Interface edits in a minibinder against XerC

The target was the core-binding domain of the tyrosine recombinase XerC from Mycobacterium sp.

Target sequence: MESVLDAFDQYLALERGRSDHTRRAYLGDLRSLFAFVDERTPGADLGSLTLPVLRAWLSAQAAAGTARTTLARRTSAVKTFTAWAV

Starting binder: HSEAELAAIEKAKRKIYKAFVKKHVEEQIEELIEKEKDSGEDSAWAKTEGKDLSEILITLFMVQVRDGAKATEATLEEIVQDIVDLIKEILA

Here is the predicted structure of the unmutated complex.
Amino acid sequence: MESVLDAFDQYLALERGRSDHTRRAYLGDLRSLFAFVDERTPGADLGSLTLPVLRAWLSAQAAAGTARTTLARRTSAVKTFTAWAV
Amino acid sequence: HSEAELAAIEKAKRKIYKAFVKKHVEEQIEELIEKEKDSGEDSAWAKTEGKDLSEILITLFMVQVRDGAKATEATLEEIVQDIVDLIKEILA
């Protein structure tokens, strides 16, 4: 997964022109998601990103008090990543 | 038709189907969120979040369809309902 995230980081920098701050935030969000998935389904890949997984990931953060603006940013990071990765 | 022409036709069919599915799902989510009528800021947040979630899930769904998974109306209704339920949970 780290090699995929490195390629995504390069995509964000070179093709999308994203700032260092935005790229770090998106990579952090994706690392959080993949850690969450790997803990539950070792050997995670893109096929492991399912509706139940995404729901569980976001619900856990909401229950922990994560701000709605932070949840929206994390969803946007995942959207950007999945659009690129497929 | 050549093999290349047949592959191009199938790719175009999947692209058209994806666009139709995406429009259908996004319209249904927006409609269900507007029926809640709870607040302007929560509604705007919910619509944006719903569109982003639908984009993710439709993209991943179409990978499964490409790989031979059966697409049904019931599956799309489940995606819509699950997104709406998640949004309501976060707003609660």
């Amino acid at each position: 997964m780290e090699s995929v995230l490195d390629a995504f980081d390069q995509y964000l920098a070179l093709e999308r022109g994203r700032s260092d701050h935005t790229r770090r935030a998106y990579l952090g969000d994706l690392r959080s998601l993949f850690a969450f998935v790997d803990e539950r389904t070792p050997g995670a890949d893109l096929g492991s990103l399912t509706l139940p997984v995404l729901r569980a990931w976001l619900s856990a953060q909401a229950a922990a008090g994560t701000a709605r603006t932070t949840l929206a940013r994390r969803t946007s990071a995942v959207k950007t990543f999945t659009a690129w990765a497929v | 038709h050549s093999e290349a022409e047949l592959a191009a036709i199938e790719k175009a069919k999947r692209k058209i189907y994806k666009a139709f599915v995406k429009k259908h799902v996004e319209e249904q989510i927006e409609e269900l969120i507007e029926k809640e009528k709870d607040s302007g800021e929560d509604s705007a947040w919910a619509k944006t979040e719903g569109k982003d979630l639908s984009e993710i899930l439709i993209t991943l769904f179409m990978v499964q369809v490409r790989d031979g998974a059966k697409a049904t109306e019931a599956t799309l209704e489940e995606i819509v309902q699950d997104i709406v339920d998640l949004i309501k949970e976060i707003l609660a």

All structures and effects on binding described here were computed, and none was measured.

The first trial, L53T, was predicted to bind far worse than the start. The leucine, in the binder's second helix, had rested against target T75, and with threonine the binder could not be placed reliably. A shorter, more polar side chain probably supplied too little nonpolar surface there.

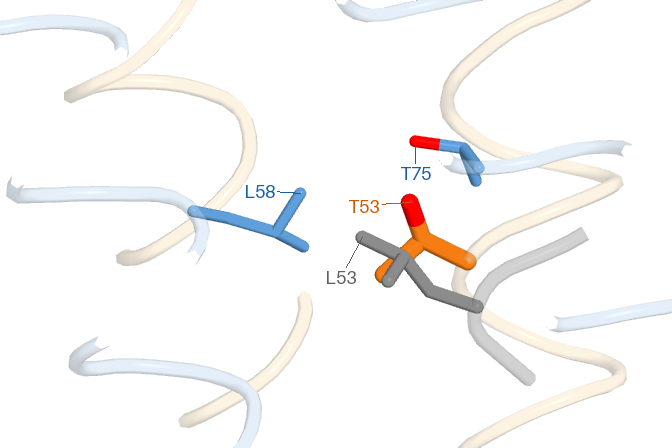
L53T near target L58 and T75, with the old side chain in gray, the new one in orange and target residues in blue. Only one of the repeated predictions is pictured each time, with dashes for its possible hydrogen bonds; the text follows the consensus of the predictions, so the two can differ.

L57R with I90V also gave a far poorer predicted binder, with no dependable pose. Binder L57 had met target L51, while I90, in the third helix, had met target A62. Putting a charge against leucine was a plausible cause, although the two edits were not separated.

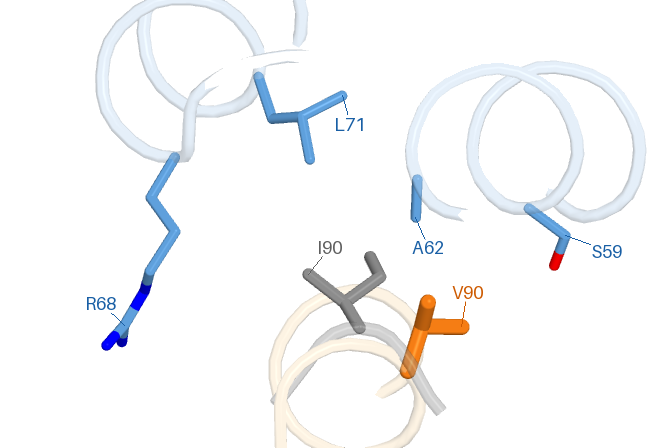
I90V with target S59, A62, R68 and L71.

L60I left predicted binding about the same. Isoleucine kept the second helix in contact with target L49, and binder I56 picked up target T75. One aliphatic side chain apparently served as well as the other, and the start remained the best design so far.

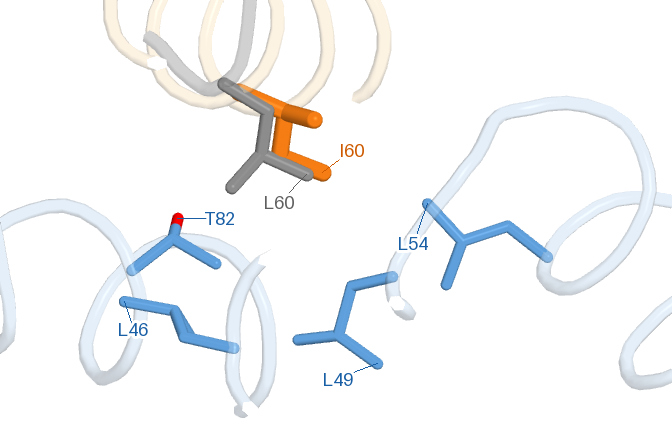
L60I among target L46, L49, L54 and T82.

D85Y, in the third helix, was expected to make little difference and was not kept. Aspartate and tyrosine each only grazed target R55, so the ring found little to engage.

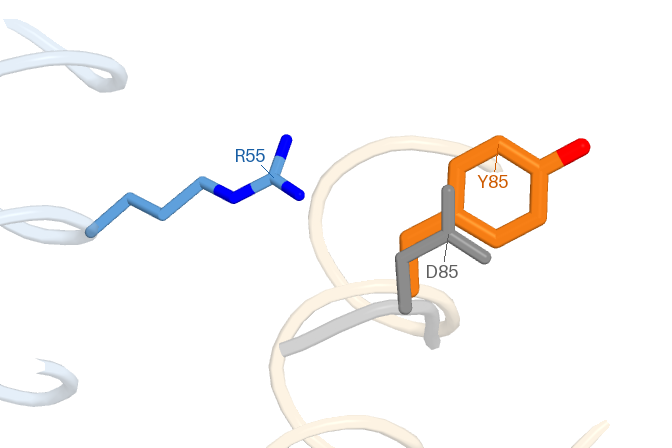
D85Y beside target R55.

The predicted effect of W45Q with L86W was negative. Binder W45, in the second helix, had lain against target R68 and hydrogen-bonded to its backbone, whereas glutamine merely brushed R68 and T69. In the third helix, the new tryptophan met target L58 and S59 in place of R55, and binder E89, I90 and L91 lost their respective contacts with target S59, A62 and R68. Either edit could have been responsible.

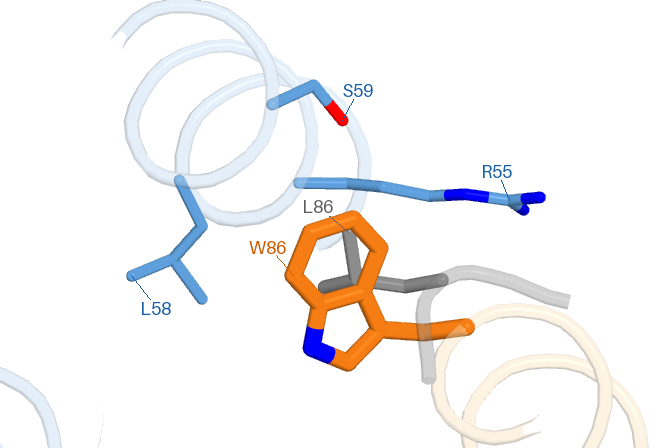
L86W with target R55, L58 and S59.

L60M produced no appreciable change in predicted binding and was set aside. Methionine traded target L49 for target T82 and V86, while binder I56 and L86 gained target T75 and S59, respectively. Position 60 seemed tolerant of differently shaped hydrophobic side chains.

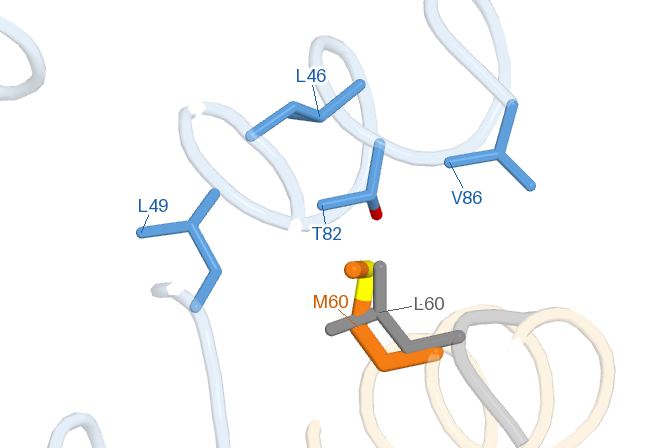
L60M among target L46, L49, T82 and V86.

The trial combining S54V, L57F and L86V was predicted to strengthen binding, and became the best design so far. Where leucine had reached only target L51, phenylalanine spanned L51, L54 and L58, a hydrophobic patch well suited to a broad ring. Binder V86 kept target R55 and added L58, while binder position 54 made no lasting contact before or after. Elsewhere, binder D52 and I56 gained target T75, I56 also reached target L54, and binder D82 left target L51. Fuller coverage of the leucine patch was the likely benefit, but no edit could be credited alone.

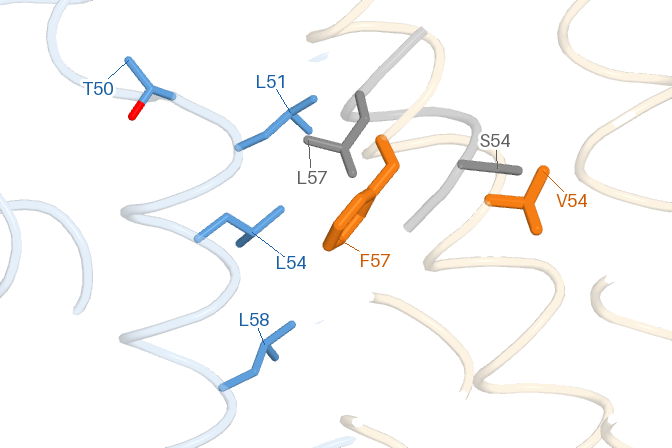
L57F and S54V with target T50, L51, L54 and L58.

Adding T59E and D82Q to that design was expected to hurt. In the second helix, threonine had touched target T82 and V86, and glutamate retained only the latter. In the third, glutamine gave up the aspartate's salt bridge to target R55 and lay against target L51. Some new contacts appeared, but those recently gained by binder D52 and I56 disappeared. The lost charge pair or the new charge beside a valine may have contributed.

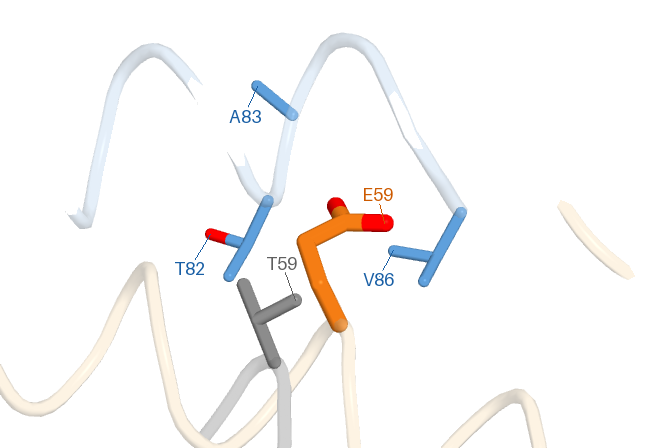
T59E near target T82, A83 and V86.

I90A was a better predicted binder and was carried forward. Isoleucine had sat against target A62 and L71. Alanine surrendered those contacts, but its backbone hydrogen-bonded to target R68, and binder W45 now reached L71. The end of the third helix may have settled more favorably against the arginine.

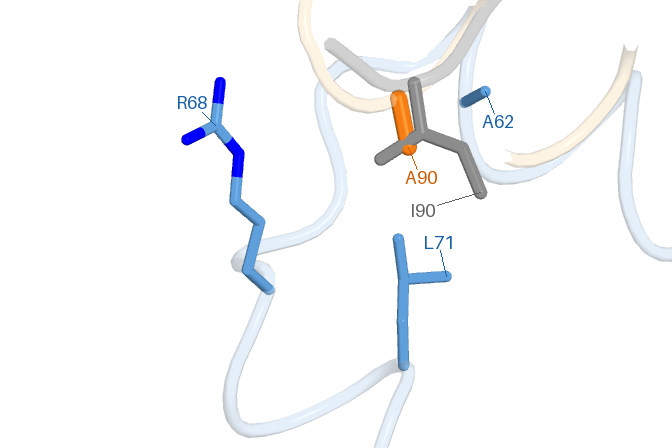
I90A with target A62, R68 and L71.

E89Q with A90W was predicted to bind about as well as the best design so far, which stayed unchanged. Glutamine kept the hydrogen bond to target S59 but lost a salt bridge to R55. Tryptophan replaced the backbone bond to target R68 with a bond to the backbone of L58, and lay across target L58, A62 and L71. Gains and losses may have cancelled, and position 90 evidently did not have to be small.

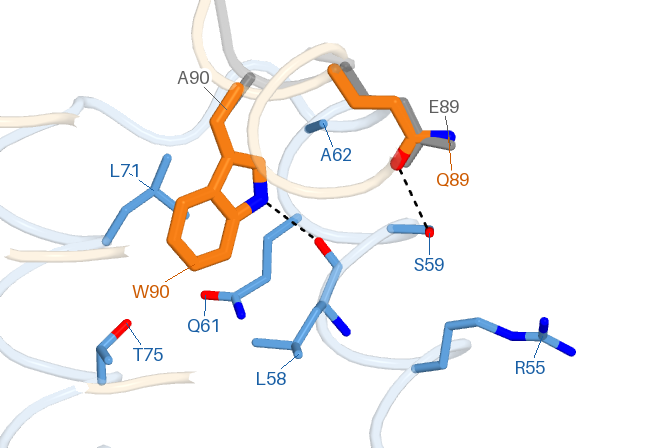
A90W and E89Q with target residues including R55, L58, S59, A62 and L71.

W45Q, V86T and E89T together were predicted to weaken binding greatly. Glutamine still hydrogen-bonded to target R68, but touched T69 and A72 instead of L71. Both threonines lost target R55, and position 89 also lost its hydrogen bond to target S59. Binder E49 no longer bonded to target T75 either. New contacts elsewhere apparently could not offset losses spread over both helices.

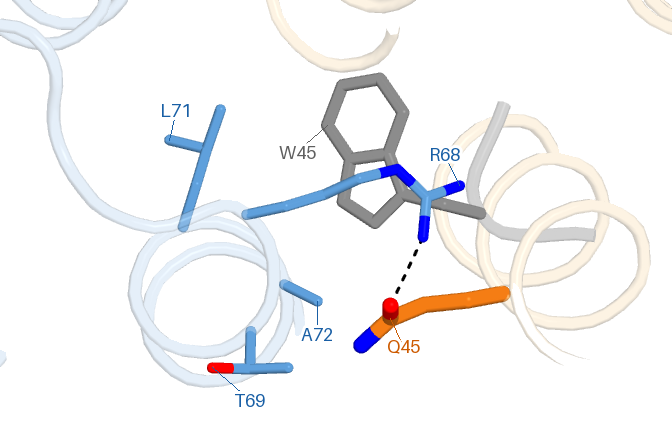
W45Q with target R68, T69, L71 and A72.

The predicted effect of W45Y, E55D and V86F was strongly negative. Binder W45 had engaged target R68 and L71, binder E55 had leaned on target K79, and binder V86 had covered target R55 and L58. The variant had no trustworthy placement, so its contacts could not explain the decline.

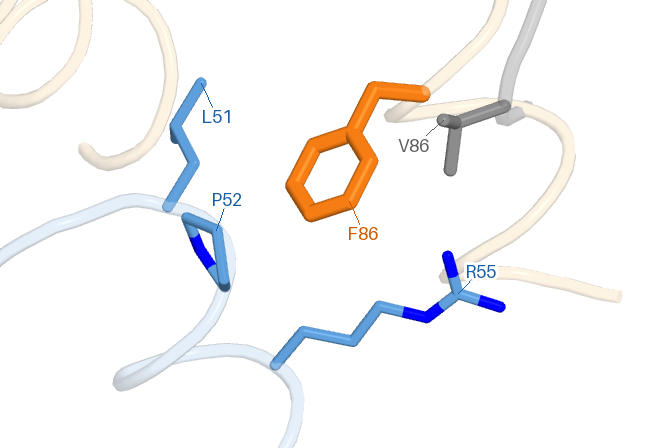
V86F near target L51, P52 and R55, with the old binder superimposed on the new pose.

E49L, in the second helix, was predicted to bind worse. Leucine still touched target T75 but could not reproduce the glutamate's hydrogen bond, suggesting that the threonine hydroxyl favored a polar partner. Binder W45, L60 and F61 also lost contact with target L71, L49 and L51, respectively.

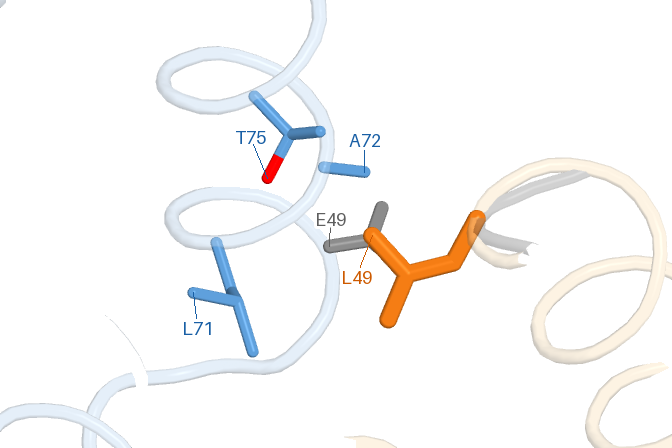
E49L beside target L71, A72 and T75.

D85Q was roughly neutral for predicted binding and was not retained. In the best design so far, binder D85 formed a salt bridge with target R55. Glutamine only skimmed that arginine, and binder V86 lost touch with it too, so this particular bridge seemed dispensable.

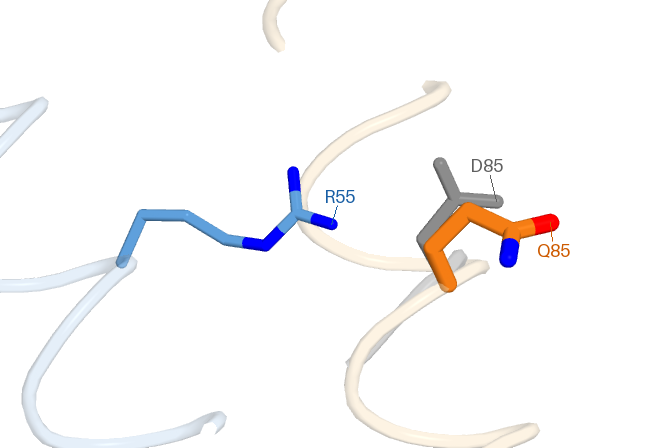
D85Q beside target R55.

D42E with I56T, both in the second helix, was predicted to bind slightly better, and the pair was kept. The longer glutamate preserved the salt bridge to target R68 and also lay against that residue, as binder L91 now did. Threonine held target V78 and K79 but released T75, and binder L53 lost target L58. A closer fit around R68 may have outweighed those losses, though neither edit was tested alone.

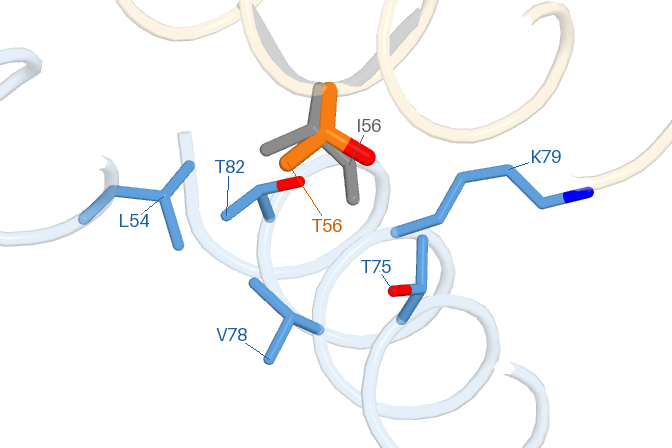
I56T among target L54, T75, V78, K79 and T82.

T56L with F57E made a far poorer predicted binder, for which no reliable pose emerged. Threonine had contacted target V78 and K79, and phenylalanine had covered target L51, L54 and L58. Since position 56 had already accommodated isoleucine, the likelier problem was a carboxylate facing the leucine patch, echoing the trial containing L57R.

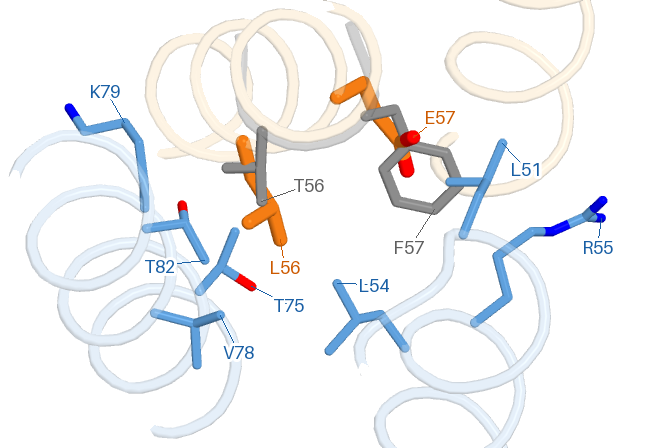
T56L and F57E with target residues including L51, L54, V78 and K79.

D52N left predicted binding essentially unchanged and was not adopted. On the second helix, asparagine stayed against target K79 and replaced the salt bridge with a hydrogen bond, while binder E42 fitted less closely against target R68. A neutral polar partner appeared sufficient for the lysine.

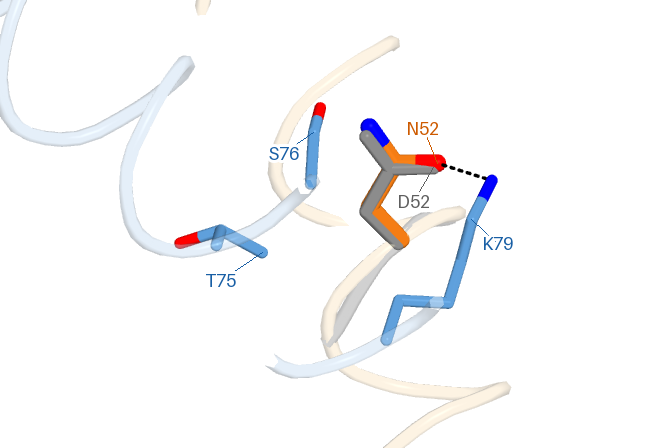
D52N near target T75, S76 and K79.

The best design overall carried D42E, S54V, I56T, L57F, L86V and I90A. It was predicted to bind far better than the start, with a confidently modelled interface.

Final binder: HSEAELAAIEKAKRKIYKAFVKKHVEEQIEELIEKEKDSGEESAWAKTEGKDLVETFITLFMVQVRDGAKATEATLEEIVQDIVDVIKEALA

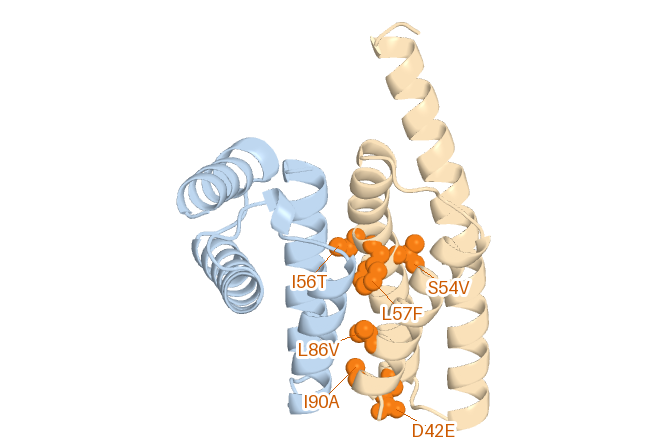
The final complex, with the target in pale blue, the binder in pale orange and side chains that differ from the start as orange spheres.

Taken together, the predictions favored a hydrophobic center on the binder's second helix: an aromatic ring at 57 over target L51, L54 and L58, leucine at 53 against target T75, and leucine, isoleucine or methionine at 60. Around target R68 they favored an acid at binder position 42, tryptophan at 45 and backbone hydrogen bonds from 90 and 91, with alanine preferred to isoleucine at 90. Binder E49 supplied a hydrogen bond to target T75, while binder D82, V86 and E89 surrounded target R55. Charge appeared optional at binder positions 52 and 85.

The clearest things to avoid were threonine at binder position 53 and leucine in place of the hydrogen-bonding glutamate at 49. The predictions also disfavored a charge at 57, replacing W45, and removing the acid at 82, although that evidence came only from trials with combined edits.